The binder covered a varied surface on a bacterial HicB-like antitoxin domain-containing protein: an acidic loop, neighbouring strands with a proline nearby, and a helical face carrying hydrophobic, aromatic and charged side chains. The binder was a 119-residue nanobody (VHH), numbered here sequentially rather than by an antibody scheme.

Target sequence: MMDHQYHINVFWSKEDKVWIADVPDLKPCSAHGDTPGEAIAEVQVAIGLWLDFAREHGHPIPEARYRPAIYAA

Starting binder sequence: EVQLVESGGGLVQAGGSLRLFCAASGFTSSTLYDAWLRQAPGKRREWVALIQDDVEIGYAKSVKDRFTISRDNAKNTVSLQMNSLKPEDTAIYFCAKFRLNQDGDYLSWGQGTQVTVSS

Here is the predicted structure of the unmutated complex.
Amino acid sequence: MMDHQYHINVFWSKEDKVWIADVPDLKPCSAHGDTPGEAIAEVQVAIGLWLDFAREHGHPIPEARYRPAIYAA
Amino acid sequence: EVQLVESGGGLVQAGGSLRLFCAASGFTSSTLYDAWLRQAPGKRREWVALIQDDVEIGYAKSVKDRFTISRDNAKNTVSLQMNSLKPEDTAIYFCAKFRLNQDGDYLSWGQGTQVTVSS
Repeated sequence: MMDHQYHINVFWSKEDKVWIADVPDLKPCSAHGDTPGEAIAEVQVAIGLWLDFAREHGHPIPEARYRPAIYAA
Repeated sequence: EVQLVESGGGLVQAGGSLRLFCAASGFTSSTLYDAWLRQAPGKRREWVALIQDDVEIGYAKSVKDRFTISRDNAKNTVSLQMNSLKPEDTAIYFCAKFRLNQDGDYLSWGQGTQVTVSS
């Protein structure tokens, strides 16, 4: 449907030994991969699923606004 | 190794039934919810059914009243009963788990099982 410009964080999980891609504005929304590129590709699927679920259930669609949190860490 | 393996797919006539199963192994972390997803040829992956904790159930409108998600709490297994199947249900079906992980929670899914419904 609409093209949403959500921020994606990509980082390594020591516990599960995978790359995690998460979307802070869409909690919970994240996926994993064996490489950072795969994690990003899989999280695009997860974003679509999250938004479809929200629309079907009348949940509000959050705006993309995560950028400030990166600088606070 | 963490693995999700779907099974029970196959070829079935319209109006028929199939039951899908999800086997999970190698998990060291908890699961917040379980789901079934599907992807038809040339289409994007869509959610089908959701079970959160062991009691909450949600279904896509297109499958409501025909599909039932269930969870065996003792075995940590999830299944999808599919009745009154239609050709438009033809897709690869994936089980998914939203995992609670100390480095970050994430959605994980298996390789999928093919369901083909002929008219």

At the start, the binder's CDR3 met the target's loops and strands, while framework residues and CDR2 lay against the helical face. All structures and outcomes were inferred from computed predictions of the interface, not measured. Each candidate was built from and compared with the incumbent, the best design up to that point.

## Candidate 1: L107V

In CDR3, L107 shared a backbone-to-backbone hydrogen bond with target S30. In the L107V variant, predicted recognition of the target was poorer than in the starting design. No reliable pose emerged. The bond itself needs no particular side chain, so the shorter, beta-branched valine may have fitted its surroundings less well.

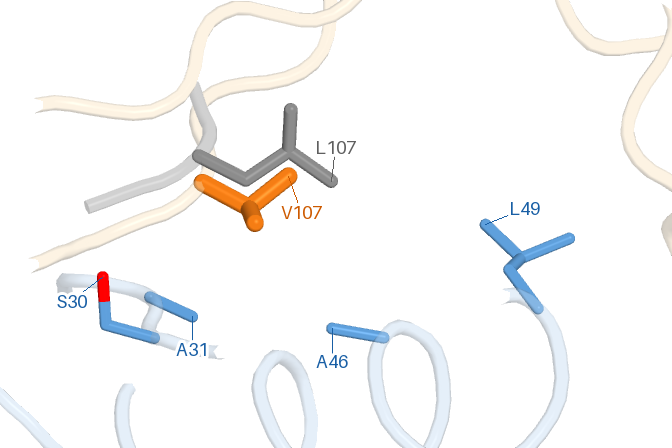
L107V near target S30, A31, A46 and L49, with the old side chain gray, the new one orange and target residues blue. Throughout, dashed lines are the polar contacts of just the one model drawn; only those that persist from model to model count as bonds in the text.

## Candidate 2: S29K, N101Y, D103Y, D105R

CDR1 residue S29 grazed target E15 and D16. In CDR3, N101 and D103 hydrogen-bonded to the target's S13–D16 segment, and the D105 backbone to target S30. Predicted affinity after these swaps stood below the incumbent's. The binder could not be placed with confidence; two bulky rings may have disrupted the polar network, although no swap was isolated.

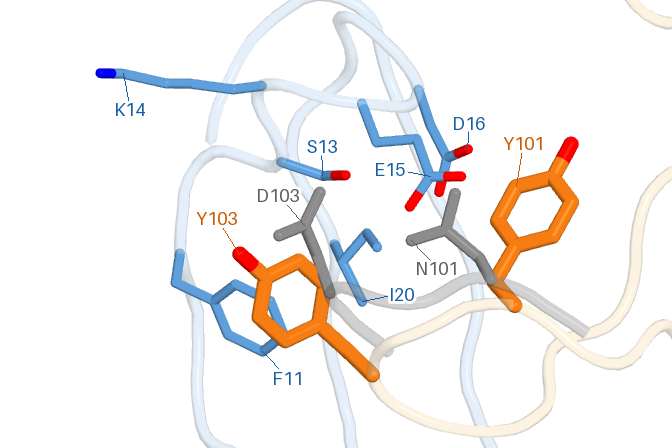
D103Y and N101Y beside target S13, K14, E15 and D16.

## Candidate 3: G58Y

G58, in CDR2, had no persistent contact with the target. The predicted outcome of G58Y was a large gain of affinity, and this candidate became the incumbent.

The tyrosine packed against target F53 and H57, probably supplying aromatic surface where glycine offered none. Its neighbours also adjusted: binder W47 traded packing on target E56 and H57 for contacts with L49, and binder L50 left target F53.

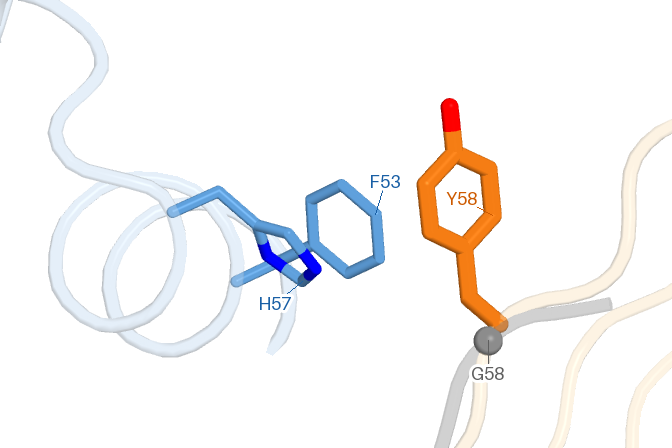
G58Y with target F53 and H57.

## Candidate 4: T28K, N101H, Q102H, Y106V

T28 in CDR1 brushed target E15, which N101 and Q102 engaged more closely. CDR3 residue Y106 hydrogen-bonded to target D16 and lay across V18, I20 and S30–H32. The model indicated that these swaps greatly weakened the interface, and it gave no dependable pose. Valine can neither span that strand surface nor replace the tyrosine hydroxyl, which makes Y106V a plausible but unproven cause.

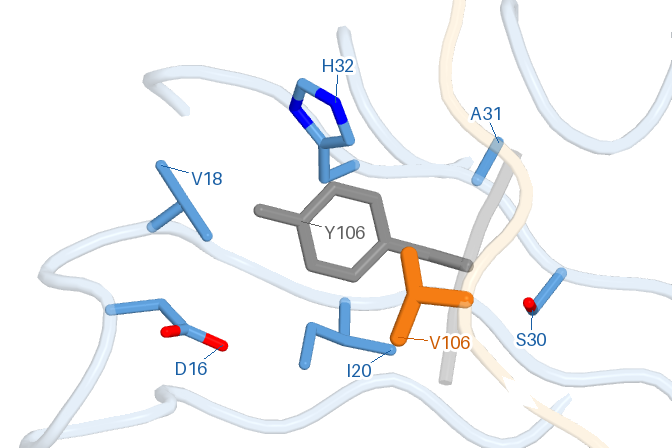
Y106V among target D16, V18, I20 and S30–H32.

## Candidate 5: Y58S, N101H, Y106L, L107Q

Y58 rested on target F53 and H57, N101 bonded to target S13, Y106 covered the strands, and L107 paired with the target's S30 backbone. For this variant, the computed strength of binding shrank sharply. Its geometry was uncertain, but removing aromatic rings from two separate patches probably cost packing at both.

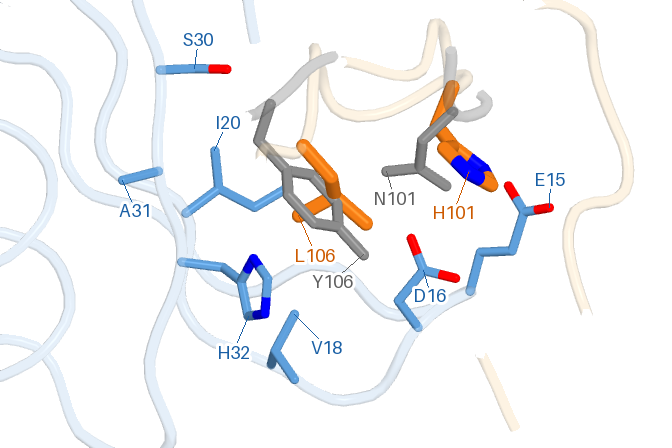
Y106L and N101H near target E15, D16, I20 and H32.

## Candidate 6: Q52Y, V55G, N101S, Q102G

CDR2 residues Q52 and V55 made no lasting contact. N101 and Q102 both packed against target E15, with hydrogen bonds to target S13 and E15 respectively. Predicted recognition improved over the incumbent, and all four swaps were carried forward.

S101 bonded to target E15 and D16, G102 kept the backbone bond to E15, and Y52 just reached target F53. Elsewhere, binder K61 met target E56, binder S108 bonded to target H32, and binder D103 exchanged its bond to target S13 for packing on E15. Smaller residues may have let CDR3 settle more favorably, but the credit belongs to the group.

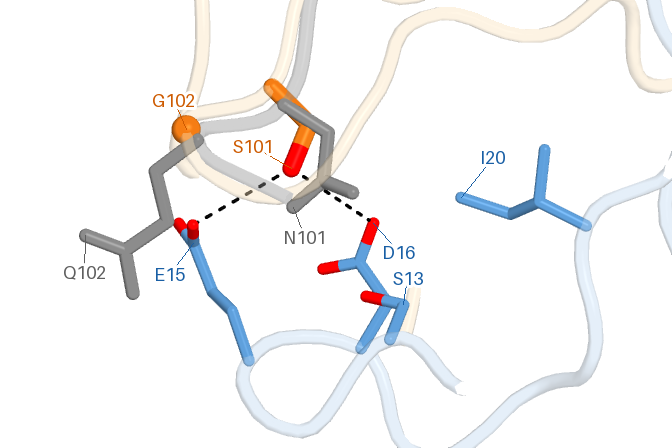
N101S and Q102G beside target S13, E15 and D16.

## Candidate 7: F98L, S101N, D103Q, S108L

Within CDR3, F98 rested on target P28, S101 and D103 bonded to the acidic loop, and S108 bonded to target H32. Modelled affinity after the swaps stood far below the incumbent's.

L98 still touched target P28, but N101 bonded only to D16, Q103 made only glancing contacts, and L108 packed on H32 without a hydrogen bond. Binder Y106 also lost target V18. Both the thinner polar network and the altered packing could have contributed.

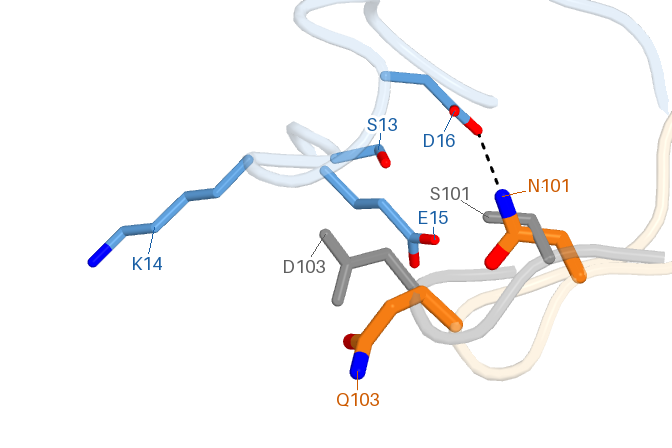
D103Q and S101N with target S13–D16.

## Candidate 8: Y58F, R99I, S101R, G102S

Y58 lay against target F53 and H57, CDR3 residue R99 formed a salt bridge with target D16, and S101 and G102 bonded to the acidic loop. The predicted outcome was essentially no change in affinity, so the incumbent stayed.

F58 kept both ring contacts, suggesting that the hydroxyl was dispensable. I99 lost touch with the target, but R101 formed salt bridges with target E15 and D16 and S102 added a bond to E15, perhaps in compensation.

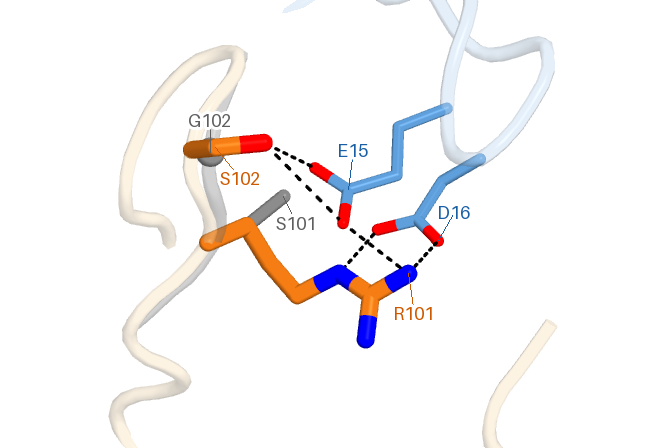
S101R and G102S beside target E15 and D16.

## Candidate 9: Y52E, R99I, S101R, G102S

The same three swaps at the acidic loop were combined with replacement of Y52, which only skimmed target F53. The model left the interface about as strong as before, and the incumbent was retained. E52 found no steady partner, while R101 again paired with target E15 and D16. The ring at binder position 52 therefore seemed to contribute little.

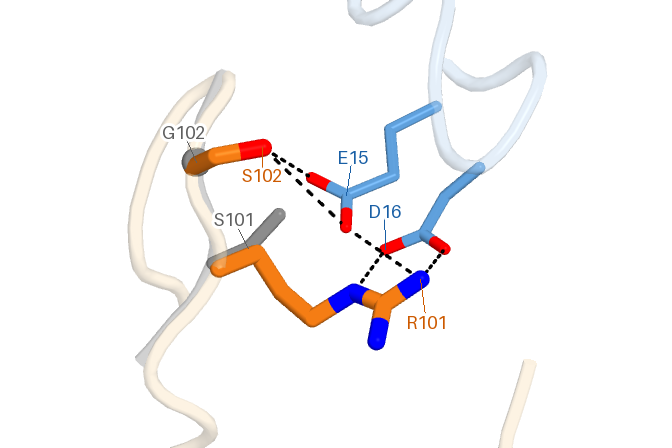
S101R and G102S in this candidate, with target E15 and D16.

## Candidate 10: F98L

F98, which packed against target P28, was now changed alone. For the F98L variant, the expected strength of binding shrank greatly.

Leucine still contacted P28, but binder Y106 lost target V18, and binder D103 traded packing on target E15 for a bond to S13. Aromatic faces stack well on proline, and this one may also have positioned CDR3. The swap could by itself account for much of the loss in candidate 7.

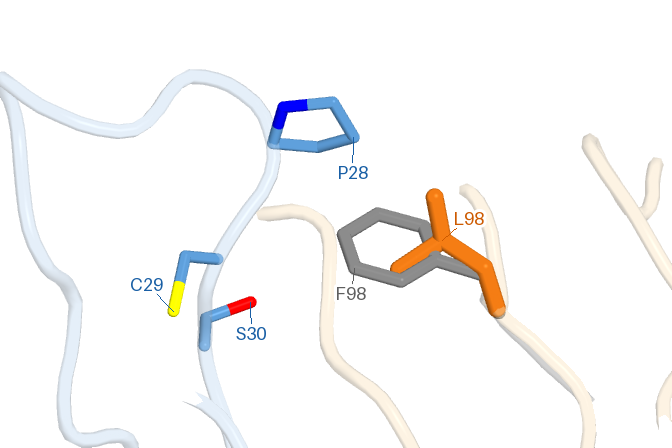
F98L with target P28, C29 and S30.

## Candidate 11: S29E, L50Y, R99I, G102Y

S29 lightly touched target E15, L50 in CDR2 was by now back against target F53, R99 paired with target D16, and the G102 backbone bonded to target E15. Predicted recognition improved over the incumbent, and all four swaps were kept.

Y50 packed on target F53, Y102 preserved the backbone bond, and binder W47 shifted from target L49 to E56 and H57. However, I99 gave up the salt bridge and E29 sat near the like charges of target E15 and D16. Aromatic packing may have outweighed these costs, but the contacts did not fully explain the gain.

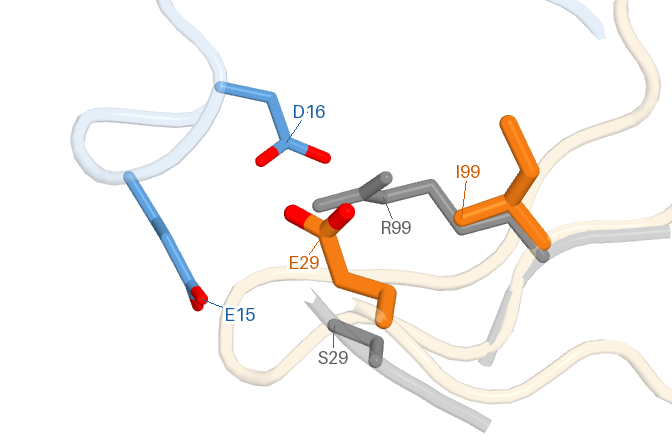
S29E and R99I near target E15 and D16.

## Candidate 12: F98I, Y102F, D103Y, L107I

F98 covered target P28, Y102 and D103 bonded to the acidic loop, and L107 paired with target S30. Computed affinity after these swaps stood far below the incumbent's, with no trustworthy pose. Likely liabilities included losing the ring at position 98 and the aspartate that bonded to the backbone of target K14 and E15.

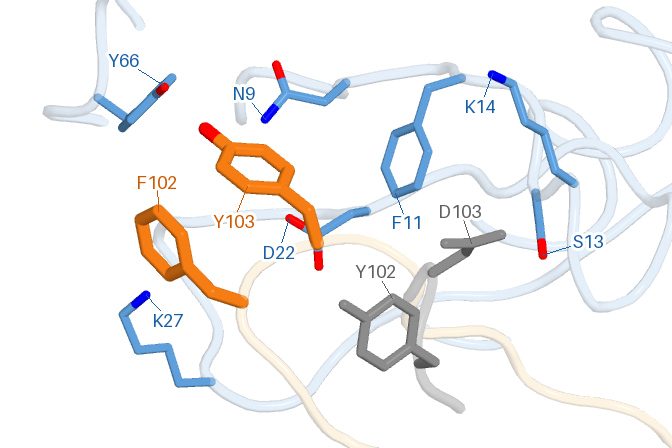
D103Y and Y102F, laid onto the earlier design's pose, near target F11, S13 and K14.

## Candidate 13: L32V

L32, in CDR1, made marginal contact with target P28. The predicted outcome of L32V was a loss of affinity. The shorter valine had no steady contact, so leucine's reach may have helped to enclose the proline or to support the binder's own loops.

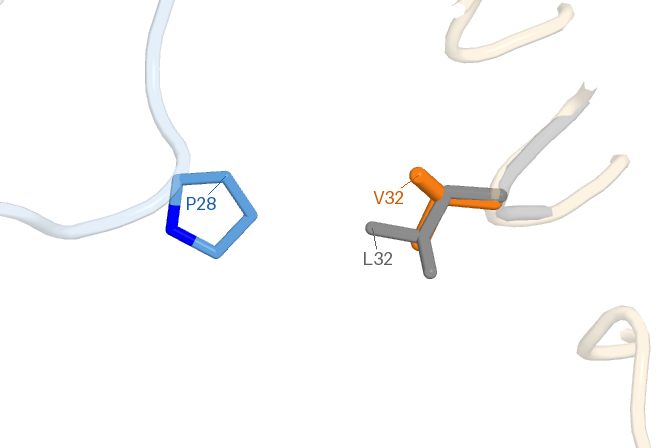
L32V with target P28.

## Candidate 14: Y50W, Y58R, Y102F, L107I

Y50 and Y58 both leaned on target F53, while the backbones of Y102 and L107 bonded to target E15 and S30. According to the model, the swaps severely weakened the interface. No pose was well defined. Disturbed packing around target F53 and beta-branching at binder position 107 were both possible causes.

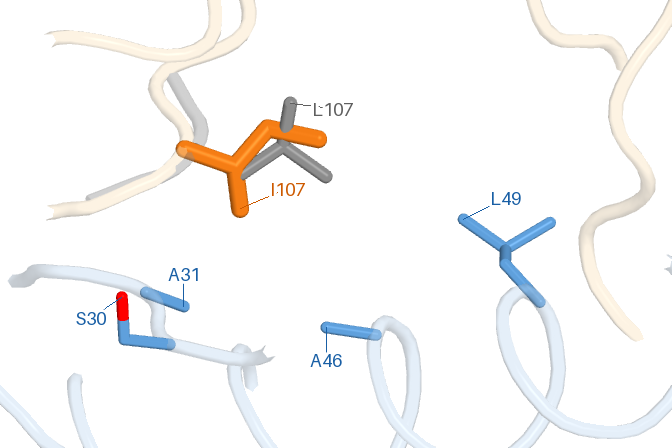
L107I near target S30, A31, A46 and L49.

## Candidate 15: Y58E, Y106L, L107W, S108N

Y58 contacted target F53, Y106 linked target D16 to the strands, and L107 and S108 bonded to target S30 and H32. The predicted strength of binding fell steeply.

E58 stayed on target F53 and bonded to H57, W107 reached target A46 and L49, and N108 held target H32. L106, however, lost target D16 and V18 and the backbone bond to S30. The added contacts apparently could not make up for the two missing tyrosines, although the swaps were not separated.

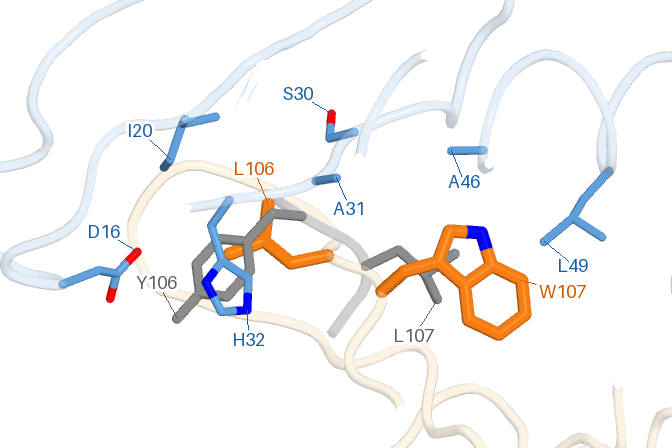
Y106L and L107W with target D16, I20, S30–H32, A46 and L49.

## Candidate 16: E29S, L32I, Y50L, L100R

E29 lay near target E15 and D16, L32 grazed target P28, Y50 packed on target F53, and CDR3 residue L100 had no regular partner. Predicted recognition was far poorer than in the incumbent.

S29, I32 and R100 made no steady contacts, L50 remained on target F53, and binder Y106 lost target V18. Any relief of charge repulsion was seemingly outweighed, perhaps by the loss of the ring at position 50 or of leucine at 32.

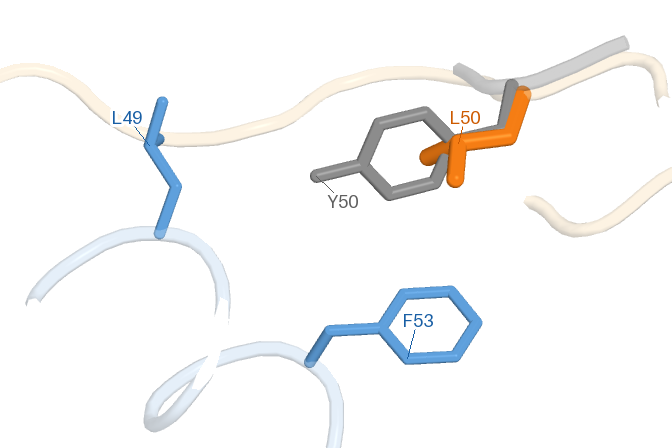
Y50L beside target L49 and F53.

## The best design and what the target favors

Candidate 11 was the best overall, ranking far above the start with a moderately confident predicted interface. It carried S29E, L50Y, Q52Y, V55G, G58Y, R99I, N101S and Q102Y.

Final binder sequence: EVQLVESGGGLVQAGGSLRLFCAASGFTESTLYDAWLRQAPGKRREWVAYIYDDGEIYYAKSVKDRFTISRDNAKNTVSLQMNSLKPEDTAIYFCAKFILSYDGDYLSWGQGTQVTVSS

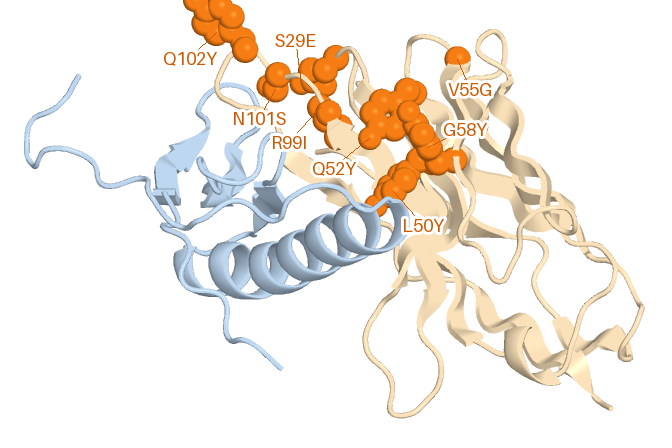
The whole final complex, with the target pale blue, the binder pale orange and side chains that differ from the start as orange spheres.

The predictions favored aromatic side chains on three target patches. Single swaps supported a ring at binder position 58 against target F53, and phenylalanine at 98 against target P28. Combined swaps pointed to tyrosine at 106 across the strands and to a second ring facing F53 from position 50. Binder framework residues L37, R44, R45, W47 and W109 covered the helical face but were never varied.

At the acidic loop, the predictions favored a hydrogen-bond donor such as serine or arginine at binder position 101, and aspartate at 103 to engage the target backbone. Position 102 bonded through its own backbone and accepted varied side chains, while the salt bridge from 99 was dispensable in the combinations tried. Leucine was preferred at 32 and 107. The changes to avoid were beta-branched residues at those two positions and non-aromatic replacements at 58, 98 or 106.